# Editing a minibinder against a bacterial four-helix bundle protein

Target, a bacterial four-helix bundle protein: MLSQVIEGVVKLLGPVATLSKDRRELKDSALRAISTALDETYLYYRDLGKGSQRNMDREAQLAKYWSAAAIPMRHFDDQLASICDHKSEYWVNPDNYSDEQVVHLGIELGEVRQAYRKMLSPISSYGRR

Starting binder: MTLKEFFEEADRIFRKNGLDTSVFERMYEAAEEGDVEETLDVIDELLEKNGLYAEENRELGILIKMSFDSVLIVAVRLARRKAAQ

All structures and outcomes described here are computed predictions, not experimental measurements.

## Step 1: arginine 58 to alanine, serine 70 to aspartate, isoleucine 73 to lysine

These substitutions are predicted to reduce affinity for the target greatly. All lie in binder helix 4, where Arg58 forms a salt bridge with target Asp28, Ser70 hydrogen-bonds to the backbone of target Gly106, and Ile73 rests against target Tyr45, Tyr90 and Val102. The variant has no reliable pose. Placing charges at two close contacts may be costly, but the effects cannot be separated. Only edits that improve the design are carried forward, so these are dropped.

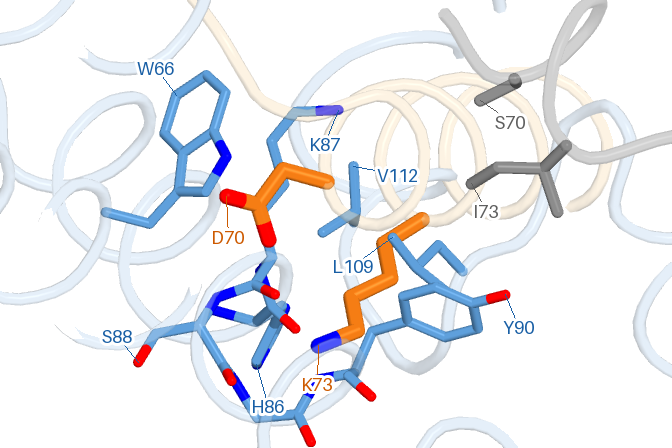
Serine 70 to aspartate and isoleucine 73 to lysine, overlaid on the earlier pose near target Lys87 and Tyr90, with old side chains gray, new ones orange and target residues blue. Each close-up shows one of several predicted models, with close polar atoms joined by dashes; the discussion ignores those that don't recur across predictions.

## Step 2: glutamate 59 to proline, isoleucine 73 to tryptophan

The predicted outcome is a strongly destabilized complex. Binder Glu59 ordinarily pairs with target Lys27 and touches Leu31. Proline removes that charge and tends to disrupt helices, while tryptophan may be too large for the space around binder position 73. No dependable pose emerges to distinguish these explanations.

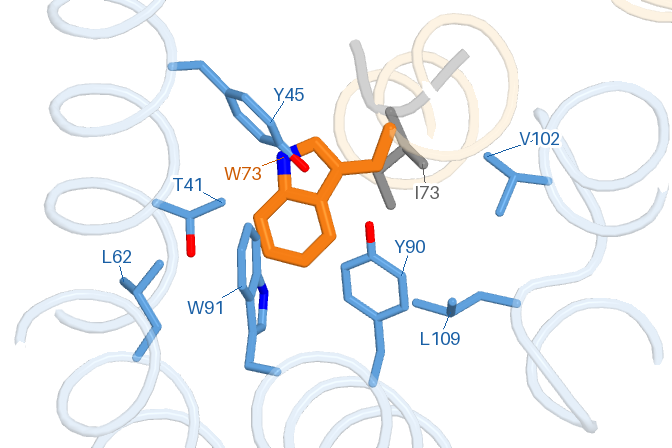
Isoleucine 73 to tryptophan, overlaid on the earlier pose near target Tyr45, Tyr90 and Trp91.

## Step 3: glutamate 37 to histidine, valine 71 to asparagine, arginine 77 to alanine

Following these edits, the binder is expected to bind much less tightly. Its Glu37, in helix 3, lies against target Gly49 and Lys50, whereas its Val71 has no consistent partner. Binder Arg77, in helix 4, hydrogen-bonds to the backbone of target Pro94 and Tyr97 and pairs with Asp99. Alanine can supply none of this, a plausible but unisolated reason why the variant finds no settled pose.

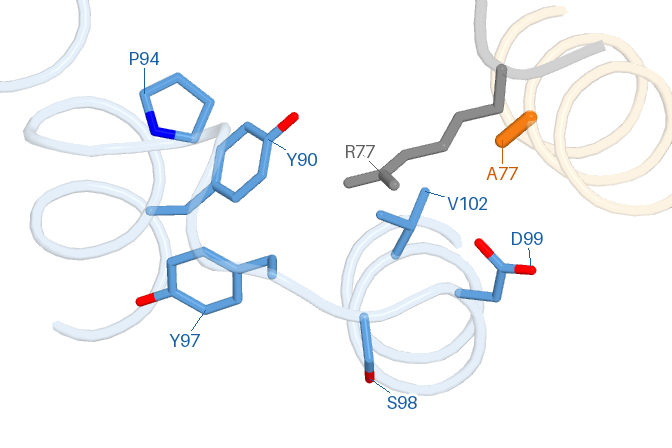
Arginine 77 to alanine, with target Pro94, Tyr97 and Asp99.

## Step 4: leucine 60 to tyrosine, leucine 63 to isoleucine, leucine 72 to isoleucine

Against the best design so far, this set is predicted to underperform by a wide margin. In binder helix 4, Leu60 meets target Val9 and Leu13, Leu63 meets target Leu80, and Leu72 meets target Tyr42 and Tyr45. The replacements remain largely hydrophobic, yet the pose becomes uncertain. Shape may be responsible, since tyrosine is bulkier and isoleucine branches closer to the backbone.

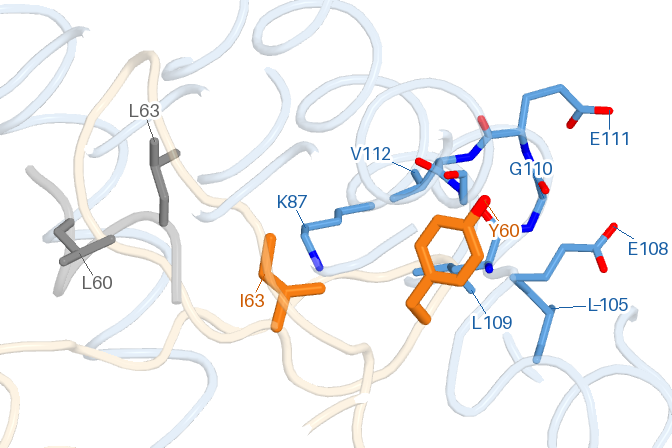
Leucine 60 to tyrosine and leucine 63 to isoleucine, overlaid on the earlier pose near target Leu109, Val112 and Arg113.

## Step 5: methionine 66 to isoleucine

This substitution is predicted to reduce affinity sharply. Binder Met66 reaches from the middle of helix 4 to target Ile34, Leu38, Trp66 and Lys87, and its backbone hydrogen-bonds to that lysine. This edit alone leaves no reliable pose. The pocket probably needs methionine's long, flexible chain, which the shorter, branched isoleucine cannot imitate.

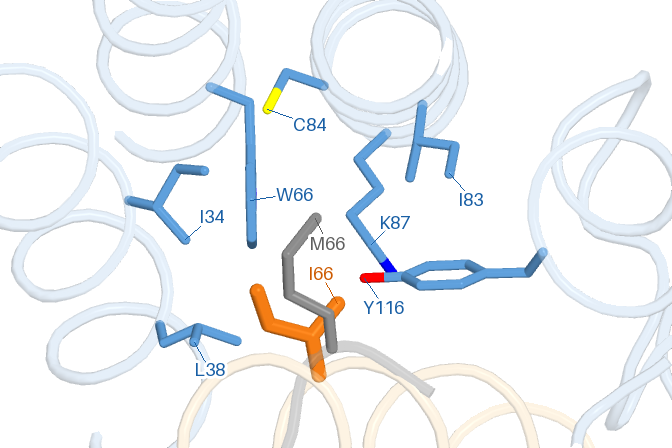
Methionine 66 to isoleucine, overlaid on the earlier pose near target Ile34, Leu38, Trp66 and Lys87.

## Step 6: valine 36 to leucine, glutamate 37 to leucine, arginine 77 to glutamate

The computed outcome is severe destabilization of the complex. Binder Val36 and Glu37 sit where helix 3 crosses target Tyr45, Gly49 and Lys50, and leucines could disturb that fit. Glutamate at binder position 77 would also set a negative charge beside target Asp99, turning attraction into repulsion. Without a credible pose, both remain inferences.

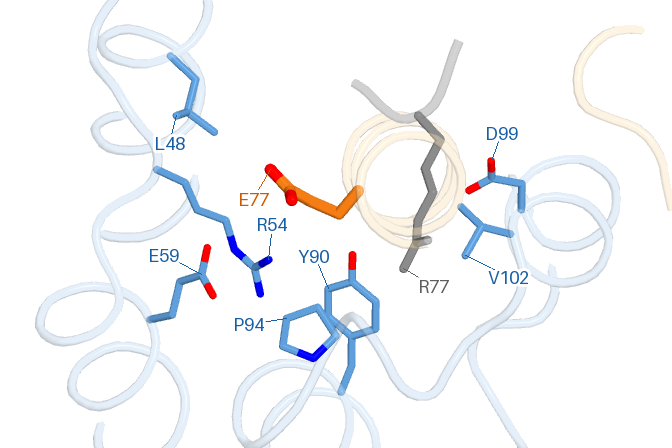
Arginine 77 to glutamate, overlaid on the earlier pose near target Tyr90, Pro94 and Asp99.

## Step 7: glutamate 9 to phenylalanine, serine 70 to glycine

Following these edits, the binder is expected to bind more tightly. Its Glu9, in helix 1, only grazes target Ser3, whereas Phe9 settles against target Leu109. Binder Gly70 gives up the hydrogen bond to target Gly106 and just brushes Val102 and Val103. The pose shifts, and binder Asp69 stops resting on target Tyr42. The new hydrophobic contact may outweigh these losses, although neither edit is tested alone. This variant becomes the best design so far.

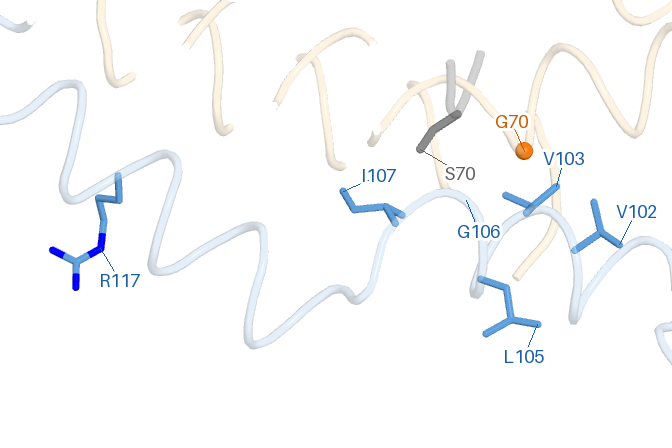
Serine 70 to glycine, with target Val102, Val103 and Gly106.

## Step 8: isoleucine 73 to tyrosine

This edit is predicted to underperform the best design so far. Binder Tyr73 keeps isoleucine's contacts with target Tyr45 and Tyr90 but loses Val102. As the pose moves, binder Asp69 regains target Tyr42, while binder Leu63 leaves target Leu80 and binder Met1 loses a backbone hydrogen bond with target Glu100. The larger ring seems to fit at the expense of distant contacts.

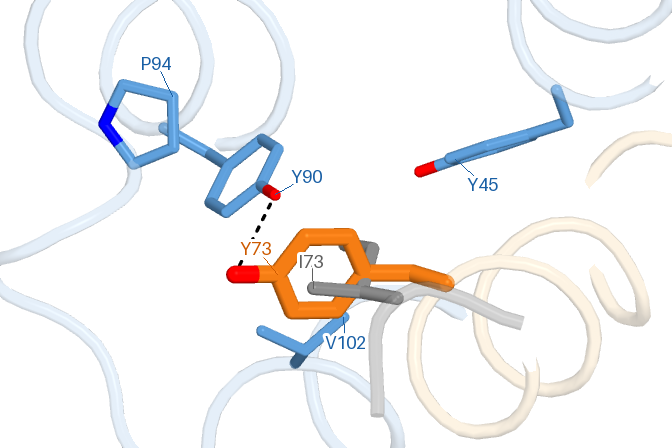
Isoleucine 73 to tyrosine, with target Tyr45, Tyr90 and Val102.

## Step 9: arginine 58 to methionine

This substitution is predicted to be roughly neutral with respect to affinity. In the current pose, binder Arg58 no longer forms its original salt bridge and only skims target Leu31. Methionine finds no steady partner either, so the position appears peripheral. Arg58 stays.

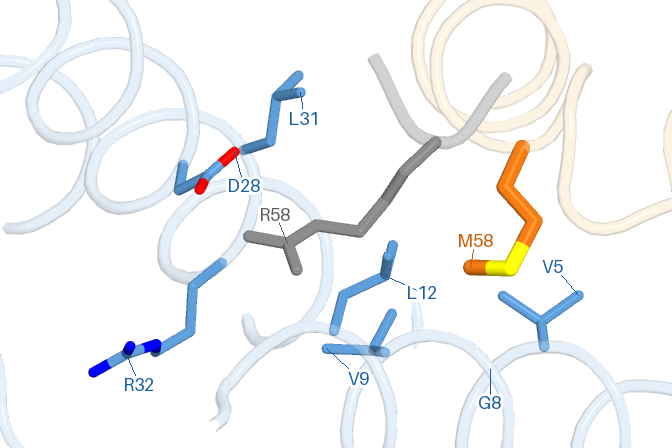
Arginine 58 to methionine, with target Asp28, Leu31 and Arg32.

## Step 10: arginine 77 to leucine

The predicted outcome is a much less stable complex. Binder Leu77 touches target Val102 but cannot reproduce arginine's salt bridge with Asp99 or its hydrogen bonds to the backbone of Pro94 and Tyr97. The pose shifts, and binder Met1 and Phe6 lose their hold on target Val103. This single edit suggests that the polar network anchors the binder in a way that a hydrophobic contact cannot replace.

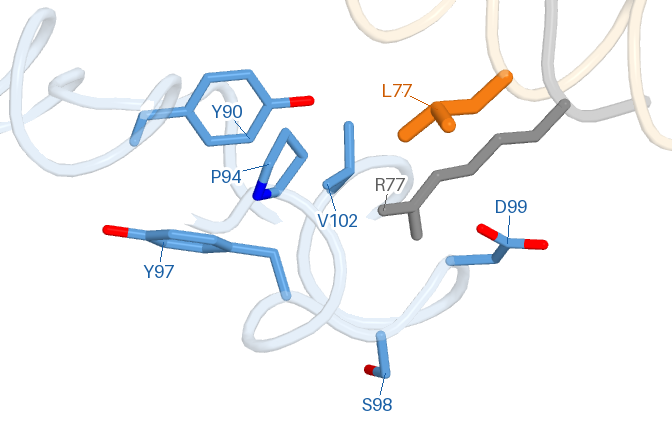
Arginine 77 to leucine, with target Pro94, Tyr97, Asp99 and Val102.

## Step 11: glutamate 37 to phenylalanine, leucine 63 to glutamine, arginine 77 to leucine

Following these edits, the binder is expected to bind far less tightly. Phenylalanine replaces an acidic side chain beside target Lys50, and glutamine puts a polar group where the binder meets target Leu80. The variant has no trustworthy pose. Leucine at position 77 is already damaging alone, so little can be learned about the other edits.

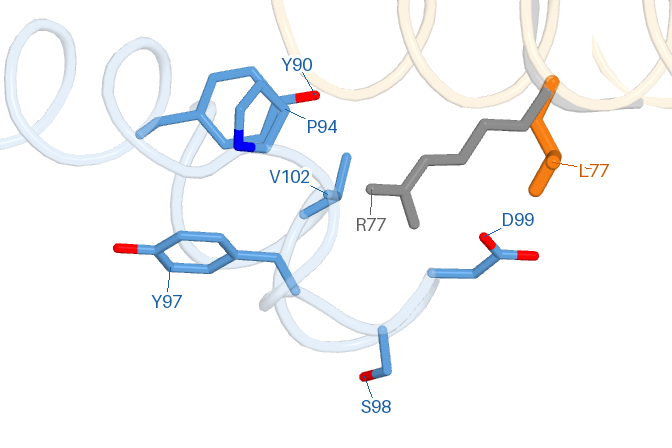
Arginine 77 to leucine, overlaid on the earlier pose near target Pro94, Tyr97 and Asp99.

## Step 12: phenylalanine 9 to glutamate, isoleucine 73 to lysine, valine 74 to alanine

This set is predicted to fall far below the best design so far. It removes the binder ring that rests on target Leu109 and shortens binder Val74, which lightly touches target Asp99, Val102 and Val103. As in step 1, lysine at binder position 73 accompanies an unresolved pose. A charge may be unwelcome among the target's tyrosines and Val102, though neither step isolates it.

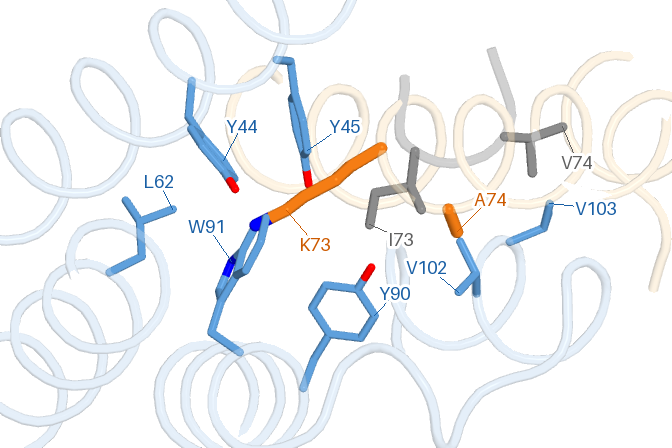
Isoleucine 73 to lysine and valine 74 to alanine, overlaid on the earlier pose near target Tyr45, Tyr90 and Val102.

## Step 13: arginine 80 to tryptophan

This substitution is predicted to enhance affinity. Binder Arg80, near the end of helix 4, hydrogen-bonds to the backbone of target Ser52, but in the starting pose it lies close to the like-charged target Arg54. Trp80 instead packs against that arginine and target Leu48, which probably suit a broad, uncharged ring. Binder Glu37 gains a salt bridge with target Arg46, and binder Leu40 and Asp69 reach target Tyr45, although binder Ile43 leaves target Tyr42. The edit joins the best design so far.

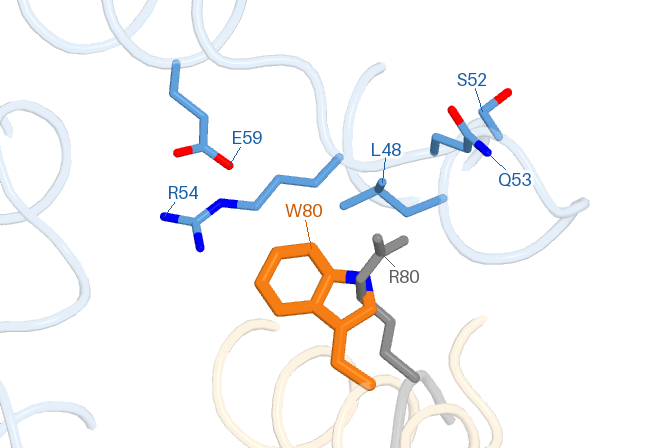
Arginine 80 to tryptophan, with target Leu48, Ser52 and Arg54.

## Step 14: leucine 40 to phenylalanine, leucine 60 to glutamine

The modelled outcome is a greatly destabilized complex. Binder Phe40, in helix 3, keeps leucine's partners, target Tyr42, Tyr45 and Arg46, while binder Gln60 abandons target Val5 and Val9 for Tyr116. The pose shifts and binder Leu63 reaches target Leu13, but binder Glu37 and Asp41 lose their salt bridges with target Arg46. Either the added bulk or the loss of a hydrophobic side chain could be responsible.

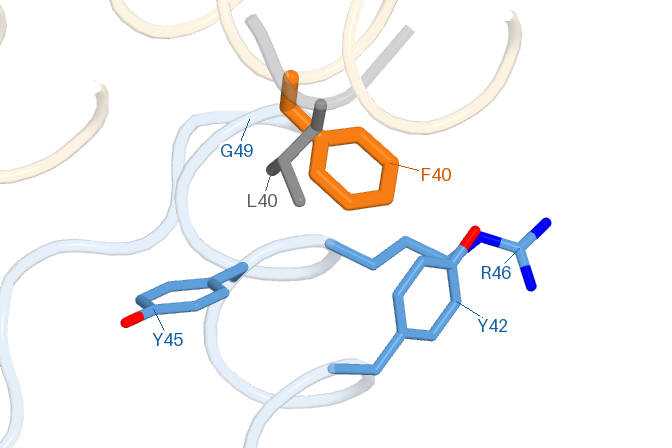
Leucine 40 to phenylalanine, with the old binder overlaid on the new pose near target Tyr42, Tyr45 and Arg46.

## Step 15: lysine 16 to glutamate, lysine 65 to leucine, arginine 77 to lysine

Following these edits, the binder is expected to bind much more weakly. Its Lys16, in helix 1, has no regular target contact, while its Lys65, in helix 4, lies across target Leu38 and Tyr42. Lysine at position 77 preserves the charge but lacks arginine's flat, branched array of hydrogen-bond donors. No reliable pose forms, which hints that charge alone is insufficient there, although the other edits may contribute.

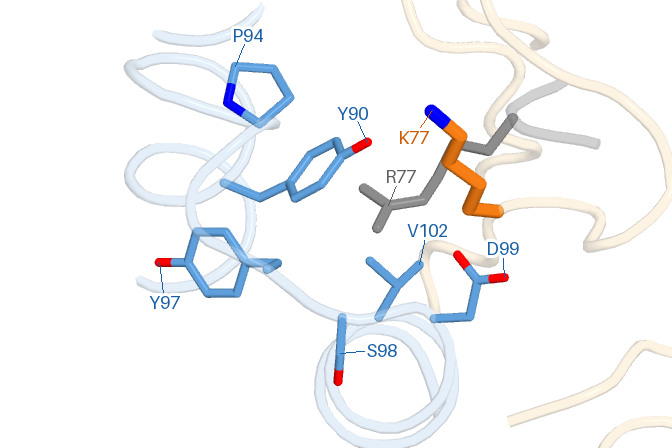
Arginine 77 to lysine, overlaid on the earlier pose near target Pro94, Tyr97 and Asp99.

## Step 16: leucine 3 to isoleucine, aspartate 69 to tryptophan

This pair is predicted to underperform the best design so far. In binder helix 1, Ile3 meets target Val103 more loosely than leucine does. In helix 4, Trp69 spreads over target Thr41, Lys87, Tyr90, Trp91 and Leu105, but sacrifices aspartate's salt bridge with Lys87. The bridge between binder Glu37 and target Arg46 also disappears. The broader packing apparently fails to repay these losses.

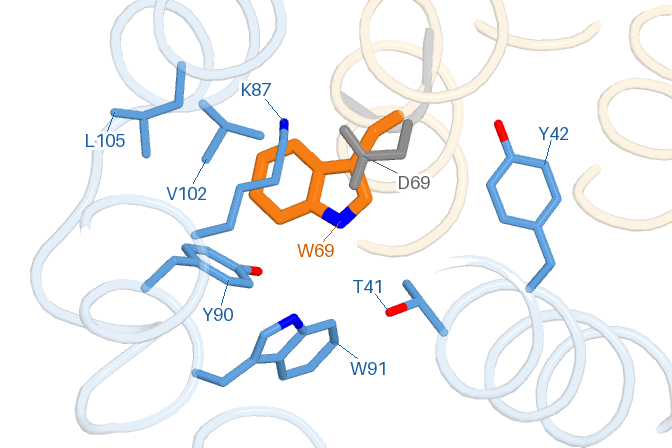
Aspartate 69 to tryptophan, with target Lys87, Tyr90 and Trp91.

## Step 17: methionine 27 to isoleucine, glycine 70 to serine, leucine 78 to lysine

These substitutions are predicted to enhance affinity. Binder position 27, in helix 2, has no steady target contact before or after, and binder Lys78 only just reaches target Asp99. The restored Ser70 rests on target Val102 and hydrogen-bonds to the backbone of Val102 and Gly106, which glycine, lacking a side chain, does not. Binder Ile13 gains contact with target Ser3 and Ile6, and binder Leu60 with target Leu13, while binder Glu37 no longer packs against target Lys50. Serine offers the clearest explanation but is not tested alone. All three edits are carried forward.

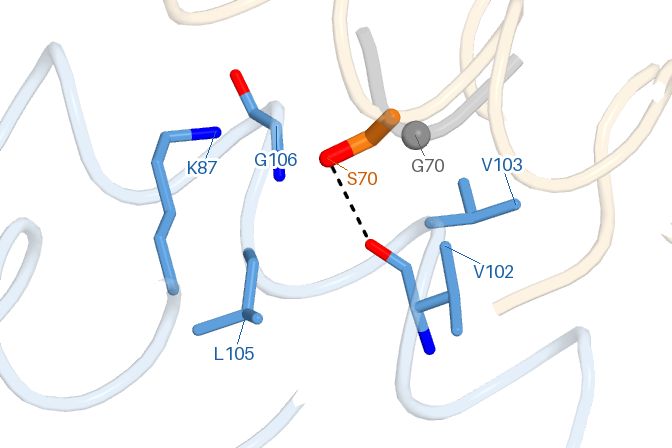
Glycine 70 to serine, with target Val102 and Gly106.

## Step 18: arginine 77 to leucine, tryptophan 80 to phenylalanine

The predicted outcome is a large loss of complex stability. Binder Phe80 retains target Leu48 and Arg54. Binder Leu77 merely touches target Tyr90, forfeiting arginine's bonds to Tyr90, Pro94, Tyr97 and Asp99. Binder Lys78 takes up a salt bridge with target Asp99, but this does not rescue the design. Given step 10, losing arginine is the likelier cause.

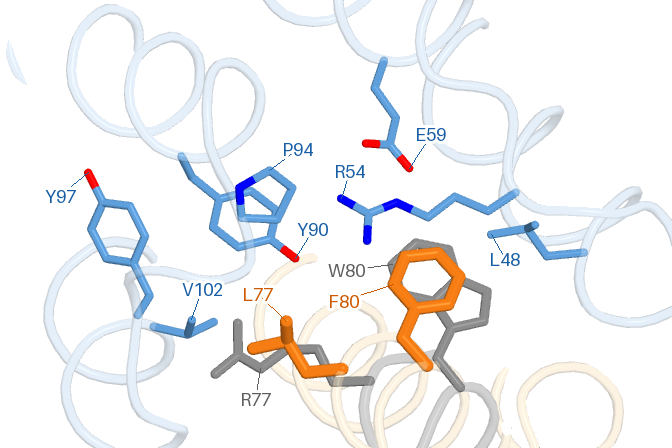
Arginine 77 to leucine and tryptophan 80 to phenylalanine, with target Leu48, Arg54 and Tyr90.

## Step 19: isoleucine 62 to arginine, lysine 65 to leucine, isoleucine 73 to tyrosine

Following these edits, the binder is expected to bind about as tightly as the best design so far. Its Arg62, in helix 4, leaves target Leu31 but keeps Leu38, pairs with Asp39 and hydrogen-bonds to the backbone of Ser35. Binder Leu65 preserves lysine's contacts with target Leu38 and Tyr42, suggesting that these need no charge. Binder Tyr73 loses target Tyr45 but hydrogen-bonds to the backbone of Tyr90.

The pose shifts, bringing binder Phe9 onto target Ile107 and taking binder Ile13 off target Ser3 and Ile6. Gains and losses seem to cancel, and the cost of tyrosine in step 8 may be offset here. The edits are not kept.

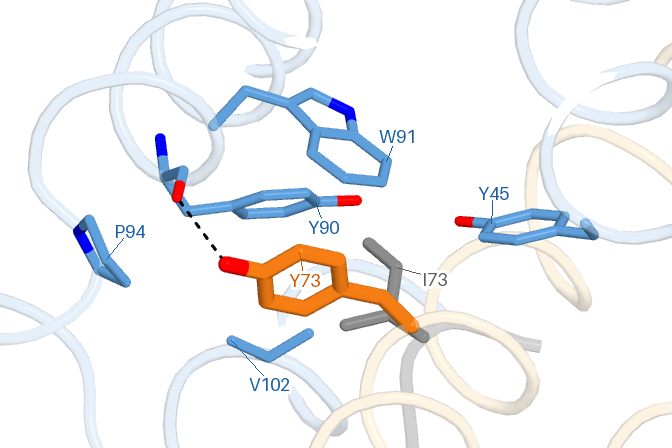
Isoleucine 73 to tyrosine, with target Tyr45, Tyr90, Trp91 and Val102.

## The final design

The best design overall comes from step 17: MTLKEFFEFADRIFRKNGLDTSVFERIYEAAEEGDVEETLDVIDELLEKNGLYAEENRELGILIKMSFDSVLIVAVRKAWRKAAQ

Its net edits are glutamate 9 to phenylalanine, methionine 27 to isoleucine, leucine 78 to lysine and arginine 80 to tryptophan. It is predicted to bind far better than the starting binder, with a confidently modelled interface. Phe9 is not among its steady contacts, so that residue's contribution remains uncertain.

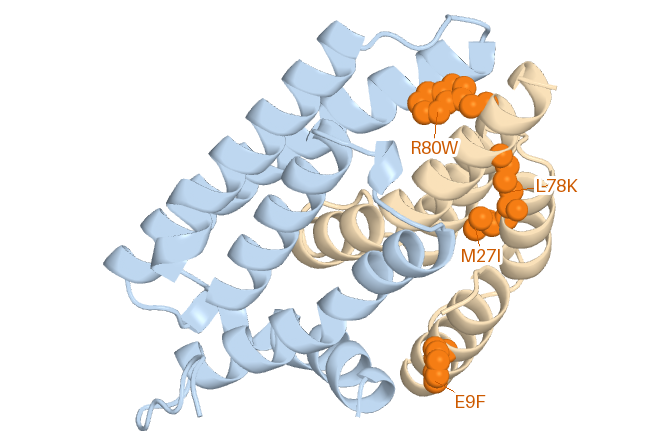
The whole final complex, with the target pale blue, the binder pale orange and side chains that differ from the start as orange spheres.

## What this target wants from a binder

The predictions favor an interface carried by binder helix 4, with support from helices 1 and 3. Single edits give the firmest guidance: flexible methionine at binder position 66 for the pocket around target Ile34, Leu38 and Trp66; arginine at 77 for target Asp99 and the neighboring backbone; and tryptophan at 80 against target Leu48 and Arg54. Isoleucine at 73 is the safer fit among target Tyr45, Tyr90 and Val102.

Combined edits suggest, less firmly, keeping binder Ser70 for the target backbone at Val102 and Gly106, Asp69 for target Lys87, and leucines at 40, 60, 63 and 72 for hydrophobic packing. Binder position 58 looks tolerant, and 62 and 65 may be too.

The predictions disfavor replacing Arg77, putting branched isoleucine at 66, and probably introducing a charge at 73 or proline within helix 4. They also caution against adding bulk where it costs a salt bridge or displaces the rest of the binder.